# Substitutions in an antibody Fv against an RNA recognition motif

Target, an RNA recognition motif: MQENNKLYVGNLPYTIDDDALANLFAGIEGVEVAEAKVIIDKFSGRSKGFGFVTVANDEMAQVAITAMNGKEVEGREIVVNIAKPMTNRDDRRPSGGGRQNYGRTYR

Starting Fv: VH: QVQLVQSGAEVKKPGASVKVSCETSGYTFDEYMISWVRQAPGHGLEWMGWIFAEANYANYAQKLQGRVTMTTDTSTSTAYMELRSLRSDDTAVYYCARVDIDISAADYWGQGTLVTVSS VL: DIQMTQSPSSVSASVGDRVTITCRASQGISKDLAWFQHKPGKAPKLLIYAASYLESGVPSRFSGSGSGTDFTLTISSLQPEDFATYYCQQSYDYPYTFGQGTRLEIK

Predicted complex (target, then binder):
């Protein structure tokens, strides 16, 4: 069985930060949240309206999807699905645009 | 060398569908979004949406909702855009572009694919 | 949708001129704005991101400024290769709309 314990969470209210995202999922019976990270614009600090939640195992990920996908949060129906496993993520190279590669660390 | 290479020009009749491919190289495909942008003759650029392979999720411009599907194949580092129920005003050059999430801007673009819809 | 209005729609200028193009958002967009150059038969090219940051490889005669609703792209000394159409794009809220474009022509 493939371990698929990272969740994509989309259509988030822009007010949701990392802690709020973690709390949303930590409230689910039988789910242990290892990490939650809302993706932000580096220059403004503003939420992009999505993020990732890592749970302890793939069974908990399925429980979390069942509980949260389509749930209304502050007037918005959020989307929850299995995030694709990143292959070769250690091979990521900086963009050639002269910008620092900030890396999205959310393990 | 980041590169995005699109499939060739297409001619379609109204009511048909078109699927444009965008094969990427020179970077880690899963860590960037692919945005799709089109330009009709005599018009400006129009954002169609983006897909993020890591998210297994796409966000579409509302005016195209229901007619567009964006997908990826991570094994080939290729993005796809399918537009259904084509109309003559869908005639445009279609671009794919890599979006650096940290700056929210498309830094590398495909060469464009002309799609002509005529009866 | 956030509407982006560029001014002027077109401008005629000579090599060596200073050219200013403006972009106005229908609501505040912080600094979430990019500028693109688009020449016939070529893909658009990123010039400026986050309102004022110059993309690597873009000549220093290009500069961007602004915040909130009013943004400016300036070319300090126009060169022959700068004749093109210029677009702003906001990245504050979906859909990520473009301005209608400003065509810069040789006088």
């Amino acid at each position: 069985m493939q371990e698929n314990n990272k969740l994509y969470v989309g259509n988030l209210p822009y007010t949701i930060d990392d802690d709020a995202l973690a709390n949303l999922f930590a409230g689910i019976e039988g789910v242990e949240v290892a990490e939650a990270k809302v993706i932000i614009d580096k220059f403004s600090g503003r939420s992009k309206g999505f993020g990732f939640v890592t749970v302890a195992n793939d069974e908990m990920a399925q429980v979390a999807i069942t509980a949260m996908n389509g749930k209304e949060v502050e007037g918005r129906e959020i989307v929850v699905n299995i995030a694709k496993p990143m292959t070769n993520r250690d091979d990521r190279r900086p963009s050639g645009g002269g910008r620092q590669n900030y890396g999205r660390t959310y393990r | 060398q980041v590169q995005l290479v699109q499939s060739g020009a297409e001619v379609k009749k109204p009511g048909a569908s078109v699927k444009v491919s965008c094969e990427t190289s020179g970077y880690t495909f899963d860590e960037y979004m692919i945005s799709w942008v089109r330009q009709a003759p005599g018009h400006g650029l129009e954002w169609m949406g983006w897909i993020f392979a890591e998210a297994n999720y796409a966000n579409y411009a509302q005016k195209l909702q229901g007619r567009v599907t964006m997908t990826t194949d991570t094994s080939t580092s290729t993005a796809y855009m399918e537009l259904r129920s084509l109309r003559s005003d869908d005639t445009a050059v279609y671009y794919c572009a890599r979006v650096d999430i940290d700056i929210s801007a498309a830094d590398y673009w495909g060469q464009g694919t002309l799609v002509t819809v005529s009866s | 949708d956030i509407q982006m209005t560029q001014s002027p729609s077109s401008v005629s200028a000579s090599v060596g001129d200073r050219v200013t193009i403006t972009c106005r958002a229908s609501q505040g967009i912080s600094k979430d704005l990019a500028w693109f150059q688009h020449k016939p038969g070529k893909a658009p090219k990123l010039l400026i991101y986050a309102a004022s940051y110059l993309e690597s490889g873009v000549p220093s005669r290009f500069s961007g400024s602004g915040s909130g609703t009013d943004f400016t792209l300036t070319i300090s000394s126009l060169q022959p290769e700068d004749f093109a159409t210029y677009y702003c794009q906001q990245s504050y809220d979906y859909p990520y709309t473009f301005g209608q474009g400003t065509r810069l022509e040789i006088k």

Binder residues carry the prefix H: (heavy chain) or L: (light chain), and unprefixed residues belong to the target. Numbering is sequential along each chain. All structures and binding changes here come from computation, and none has been observed experimentally.

The site includes a sheet face bearing Lys6, Tyr8, Phe50 and Phe52, beside a loop containing Lys84 and Met86. CDR-H2 covers this region. The light chain meets Tyr14, Phe43 and Arg46, CDR-H3 meets Lys48, and both chains reach Arg99 in the target's arginine-rich tail. The starting Fv serves as the current lead until a step outranks it.

## CDR-H1 and the light-chain contacts

In step 1, H:Thr28→Ser + H:Asp30→Glu + H:Ala55→Leu is predicted to bind worse. The leucine reaches target Phe52 as well as Tyr8, but the serine loses threonine's packing and hydrogen bond at Arg92. The pose shifts, and H:Thr72 releases Lys84. No single substitution can be blamed.

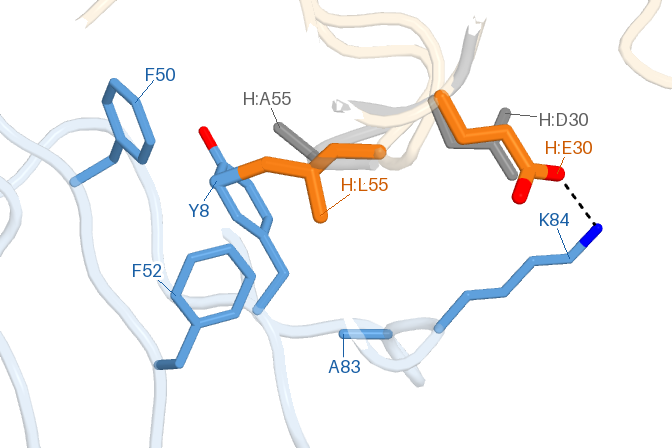
H:Ala55→Leu and H:Asp30→Glu near Tyr8, Phe52 and Lys84, with the old binder overlaid on the new pose, old side chains gray, new ones orange and target residues blue. In every panel, a dashed line is a polar contact in that particular model; the description keeps to bonds found in a majority of the models.

Step 2, L:Tyr53→Trp, leaves predicted binding about the same. Either ring rests against Phe43, and the larger one finds no additional partner.

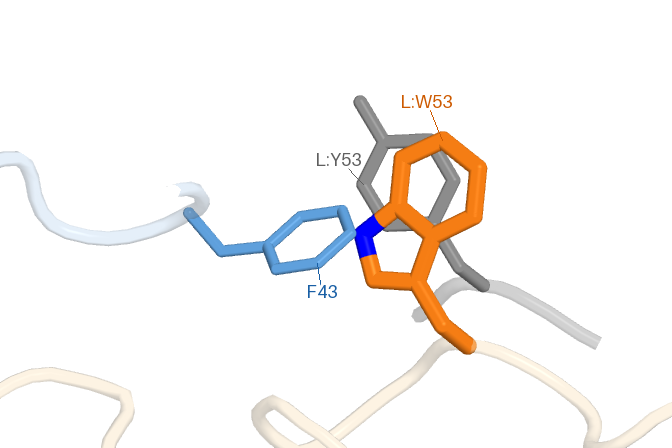
L:Tyr53→Trp beside Phe43.

L:Asp93→Val, in step 3, ranks lower. Aspartate packs against Tyr14 and hydrogen-bonds to it. A valine side chain cannot form that bond, although the variant's placement is too uncertain to establish its contacts.

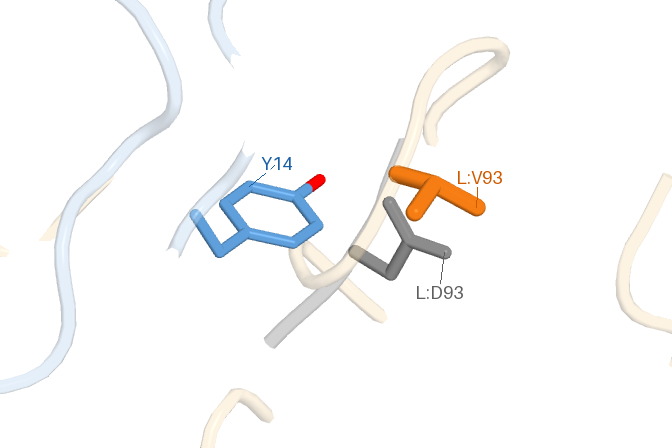
L:Asp93→Val beside Tyr14.

In step 4, H:Glu31→Leu ranks about level with the current lead and is not kept. A salt bridge to Arg92 and a backbone hydrogen bond to Arg104 give way to packing against Arg89 and Arg93. The tail seems to offer alternative contacts of similar value.

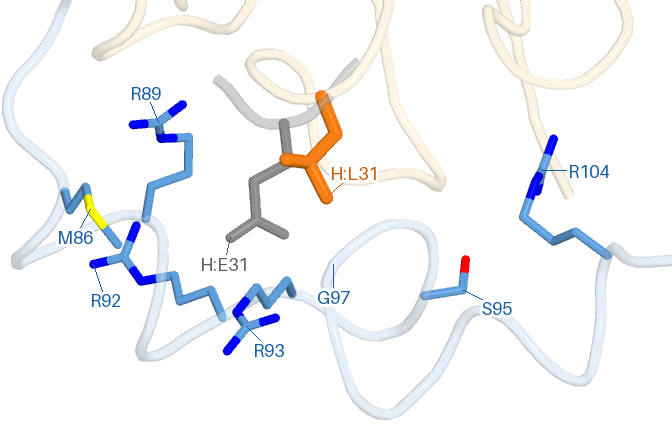
H:Glu31→Leu among Arg89, Arg92, Arg93 and Arg104.

## CDR-H2 and the acidic light-chain positions

Step 5, H:Glu54→Leu + H:Tyr57→His + L:Glu55→Gln, makes little difference to predicted binding. Salt bridges to Lys6, Arg104 and Arg99 disappear as the pose shifts. However, the leucine retains packing with target Phe52 and Met86 and the backbone hydrogen bond to Lys84, while histidine still covers Tyr8 and Val79. Exposed salt bridges may be worth little here, since water competes for their charges.

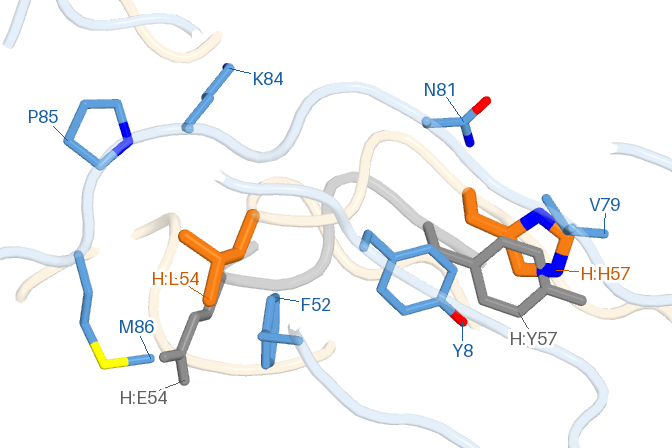
H:Glu54→Leu and H:Tyr57→His with Tyr8, Phe52, Val79 and Met86.

L:Asp93→Phe is predicted to destabilize the complex in step 6. The ring touches Tyr14 but makes no hydrogen bond, and H:Trp50 loses contact with target Phe50. Together with the valine result, this suggests that Tyr14 prefers a polar partner.

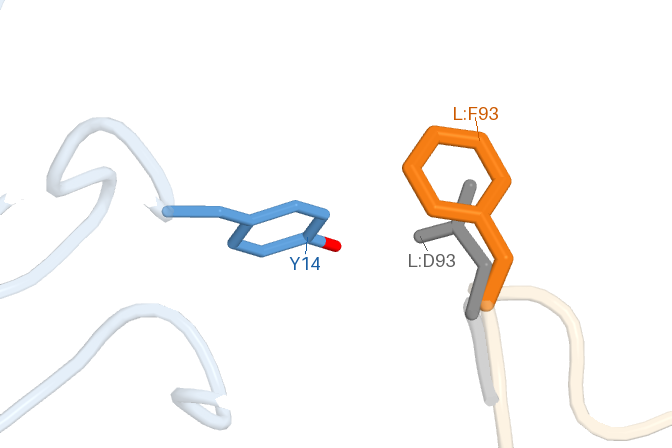
L:Asp93→Phe beside Tyr14.

Step 7, H:Glu54→Arg, leaves the ranking essentially unchanged. Arginine brings a like charge near Lys6, and the shifted pose loses two salt bridges to Arg99, though it also separates that residue from the positive H:Arg98. Packing with target Phe52 and Met86 and the Lys84 backbone bond survive, which may explain why charge reversal is tolerated.

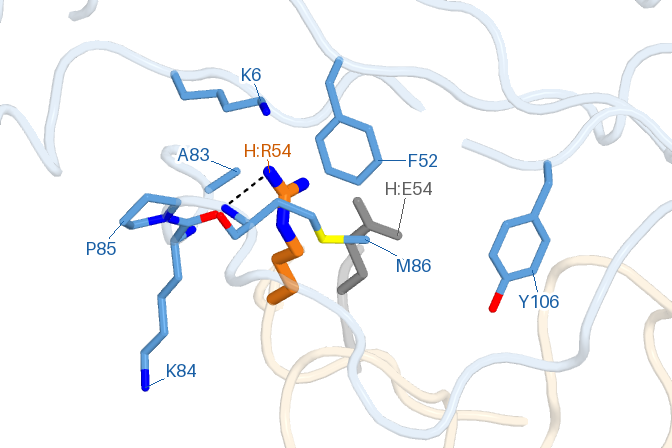
H:Glu54→Arg near Lys6, Phe52, Lys84 and Met86.

L:Glu55→Asp, step 8, is expected to be neutral. The shorter acid still pairs with Arg99, and the starting Fv remains the current lead.

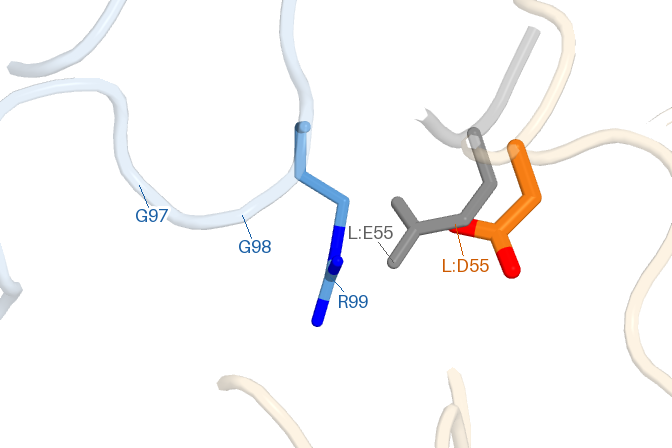
L:Glu55→Asp near Gly97, Gly98 and Arg99.

In step 9, H:Phe52→Trp + H:Glu54→Tyr is predicted to bind far better and becomes the current lead. Tryptophan keeps the contacts with target Phe50 and Phe52 and adds Tyr106. Tyrosine replaces the Lys6 salt bridge with a hydrogen bond, preserves the Lys84 backbone bond, and lies against target Phe52, Met86 and Tyr106. Larger rings plausibly cover this aromatic face more fully, but their separate contributions are unknown.

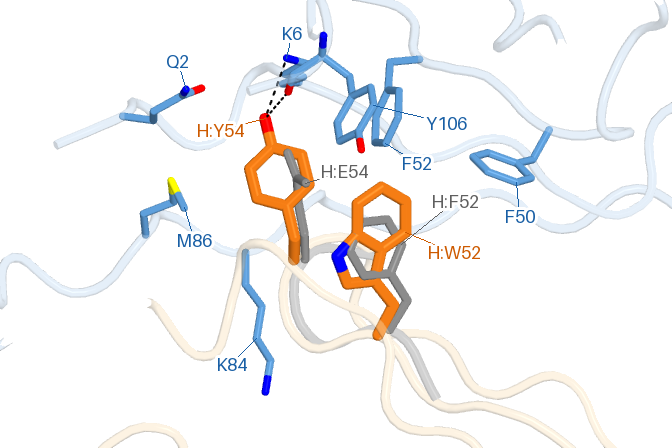
H:Phe52→Trp and H:Glu54→Tyr with target Lys6, Phe50, Phe52, Met86 and Tyr106.

## CDR-H1 and the Met86 loop

Step 10, H:Glu31→Lys + H:Tyr32→Phe + H:Tyr57→His, ranks higher, and all three substitutions carry forward. H:Glu31, by now paired with Arg107, gives way to a lysine lying along Met86. H:Phe32 has no stable target contact, where tyrosine had only marginal ones. Histidine retains the Tyr8 and Val79 packing and adds a hydrogen bond to Tyr8. The pose also moves, gaining a backbone bond from H:Ala55 to Asn81 but losing the bond from H:Tyr54 to Lys6, so the benefit cannot be assigned to one residue.

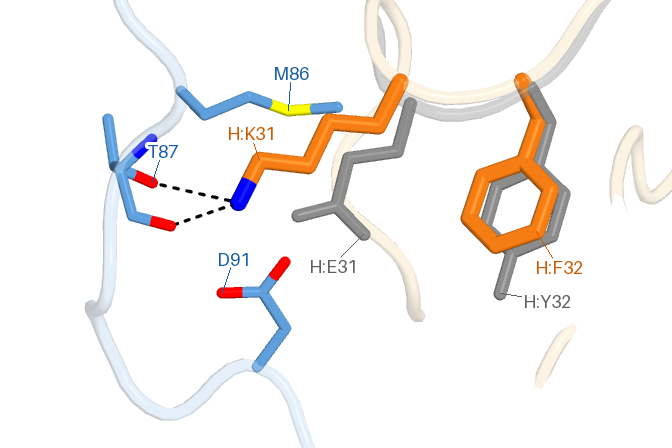
H:Glu31→Lys and H:Tyr32→Phe near Met86, Thr87 and Asp91, with the old binder overlaid on the new pose.

With H:Asp30→Leu in step 11, predicted binding is stronger, and this variant becomes the current lead. Aspartate only grazes Lys84, whereas leucine packs against both Lys84 and Met86. A nonpolar side chain probably suits methionine and the hydrocarbon stem of lysine. In the adjusted pose, H:Lys31 pairs with Asp91, H:Trp52 regains target Phe52, and H:Tyr54 again bonds to Lys6.

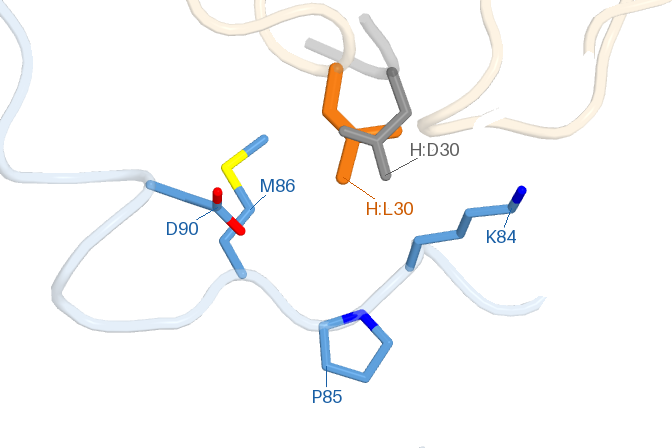
H:Asp30→Leu beside Lys84, Pro85 and Met86.

## CDR-H3, the Lys48 loop and the sheet face

Step 12, H:Asp102→Leu + L:Tyr92→Asp, ranks far lower. Heavy-chain position 102 makes only glancing contacts with either side chain. L:Asp92 gains a salt bridge to Arg46 but gives up tyrosine's packing and backbone hydrogen bond there, while H:Ile101 stops packing against Lys48. The new charge pair apparently cannot offset those losses or a poorly buried leucine.

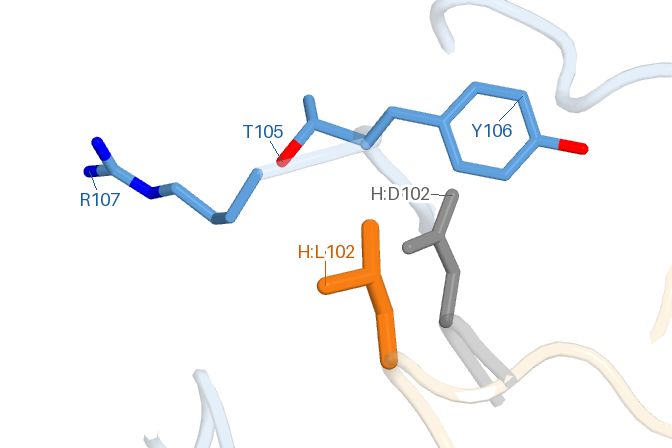
H:Asp102→Leu near Thr105, Tyr106 and Arg107.

H:Trp50→Phe is expected to hurt in step 13. Tryptophan now only brushes Tyr8, and phenylalanine holds no lasting target contact. These contacts do not explain the result, though the larger ring might support neighboring binder loops.

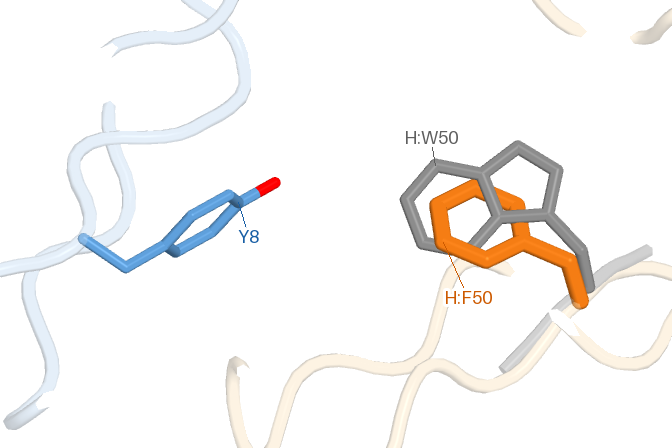
H:Trp50→Phe near Tyr8.

In step 14, H:Ala55→Asn + H:Ile103→Met is predicted to destabilize the complex greatly. Asparagine hydrogen-bonds to Tyr8 but loses the backbone bond to Asn81. Methionine leaves Arg99 for Lys42, Phe43 and Lys48. The shifted pose also breaks the contacts of H:Leu30 with Lys84, H:Lys31 with Asp91 and H:Tyr54 with Lys6, suggesting that the new contacts displace a more favorable arrangement.

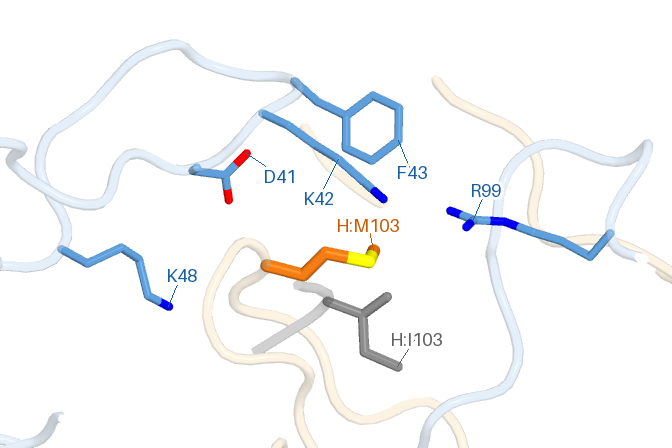
H:Ile103→Met with Lys42, Phe43, Lys48 and Arg99.

For step 15, H:Tyr54→Phe + H:Asp102→Tyr + H:Ile103→Tyr, predicted binding is much weaker. Phenylalanine preserves the ring packing but lacks the hydroxyl that bonds to Lys6. H:Tyr102 reaches Ile39 and Lys42, H:Tyr103 trades Arg99 for Phe43, and H:Ile101 loses both its interactions with Lys48. The missing hydroxyl, the rearranged CDR-H3 or both could be responsible.

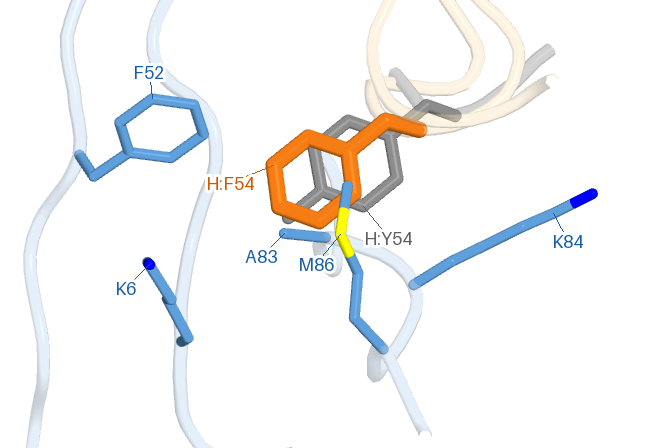
H:Tyr54→Phe with Lys6, Phe52, Lys84 and Met86.

Step 16, H:Leu30→Ile + H:Ile101→Val + H:Ile103→Leu, is predicted to bind worse. H:Ile30 keeps the same partners, and H:Leu103 adds Tyr102 to its Arg99 contact, but the shorter H:Val101 no longer packs against Lys48. Salt bridges from H:Lys31 to Asp91 and L:Asp32 to Arg46 also vanish. Even conservative changes in shape appear able to disturb the fit.

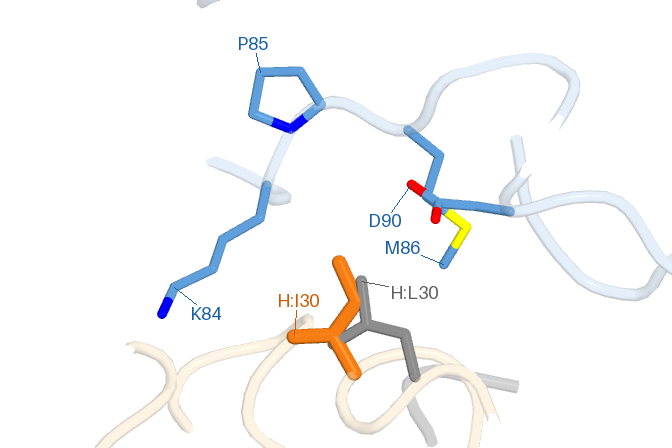
H:Leu30→Ile beside Lys84 and Met86.

H:Tyr54→Asp + L:Asp93→Ile ranks far lower in step 17. No reliable pose emerges, so the new contacts are unknown. The substitutions remove both a well-packed ring and the polar partner of Tyr14, and either loss could contribute.

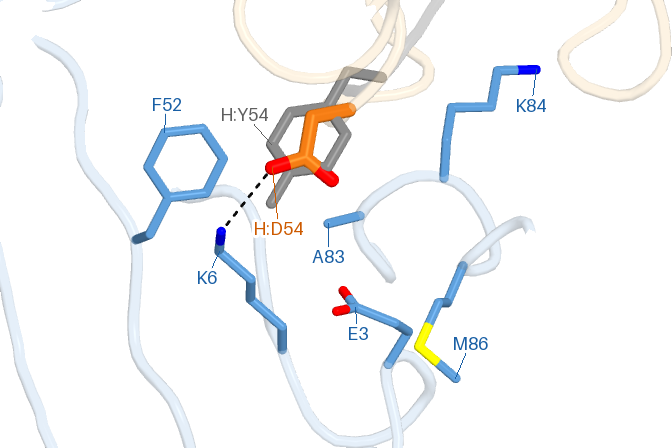
H:Tyr54→Asp near Lys6, Phe52 and Met86.

In step 18, H:Ser104→Glu + L:Tyr53→Arg is expected to hurt. Glutamate turns serine's hydrogen bond with Lys48 into a salt bridge but also approaches Asp41, where repulsion may cancel the gain. Arginine still touches Phe43, perhaps less favorably than a ring does, and H:Lys31 loses Asp91.

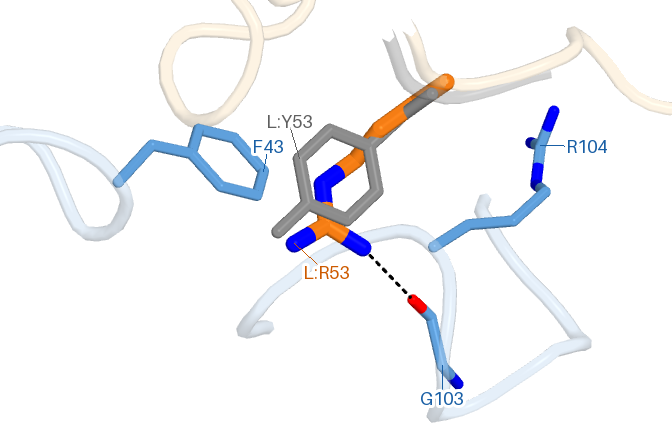
L:Tyr53→Arg near Phe43, Gly103 and Arg104.

## The whole interface

The best design comes from step 11 and is predicted to bind far better than the starting Fv. It carries H:Asp30→Leu + H:Glu31→Lys + H:Tyr32→Phe + H:Phe52→Trp + H:Glu54→Tyr + H:Tyr57→His with an unchanged light chain, and its interface is modelled with confidence.

Final Fv: VH: QVQLVQSGAEVKKPGASVKVSCETSGYTFLKFMISWVRQAPGHGLEWMGWIWAYANHANYAQKLQGRVTMTTDTSTSTAYMELRSLRSDDTAVYYCARVDIDISAADYWGQGTLVTVSS VL: DIQMTQSPSSVSASVGDRVTITCRASQGISKDLAWFQHKPGKAPKLLIYAASYLESGVPSRFSGSGSGTDFTLTISSLQPEDFATYYCQQSYDYPYTFGQGTRLEIK

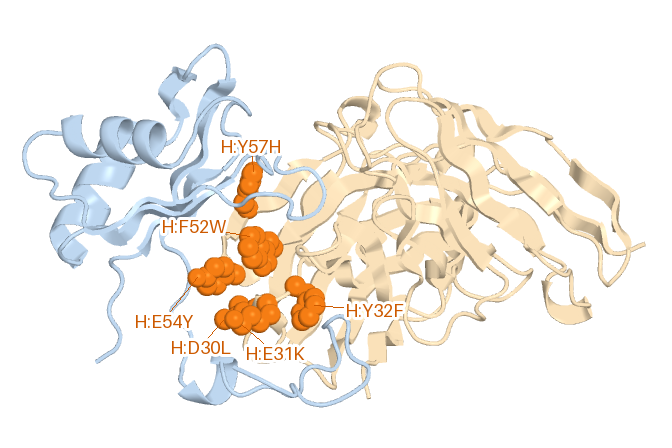
The final complex, with the target pale blue, the binder pale orange and the side chains that differ from the start shown as orange spheres.

The predictions favor broad coverage of the target's aromatic sheet and the adjoining loop. Large rings at H:52 and H:54, introduced together, cover Tyr8, Phe50, Phe52 and Met86, with hydrogen bonds to Lys6 and the Lys84 backbone. Leucine at H:30, against Lys84 and Met86, is the only gain isolated to one substitution. Lysine at H:31 and histidine at H:57 fit this arrangement, though their support comes from a combined step.

Elsewhere, the predictions favor keeping tryptophan at H:50 and a hydrogen-bonding aspartate at L:93. Less directly, they support small residues at H:55 and H:104, isoleucines at H:101 and H:103 against Lys48 and Arg99, and tyrosine at L:92 against Arg46. They disfavor nonpolar partners for Tyr14 and combinations that enlarge CDR-H3 side chains and rearrange its contacts. Although the target is rich in basic residues, the modelled complexes give no reason to sacrifice established packing for another salt bridge.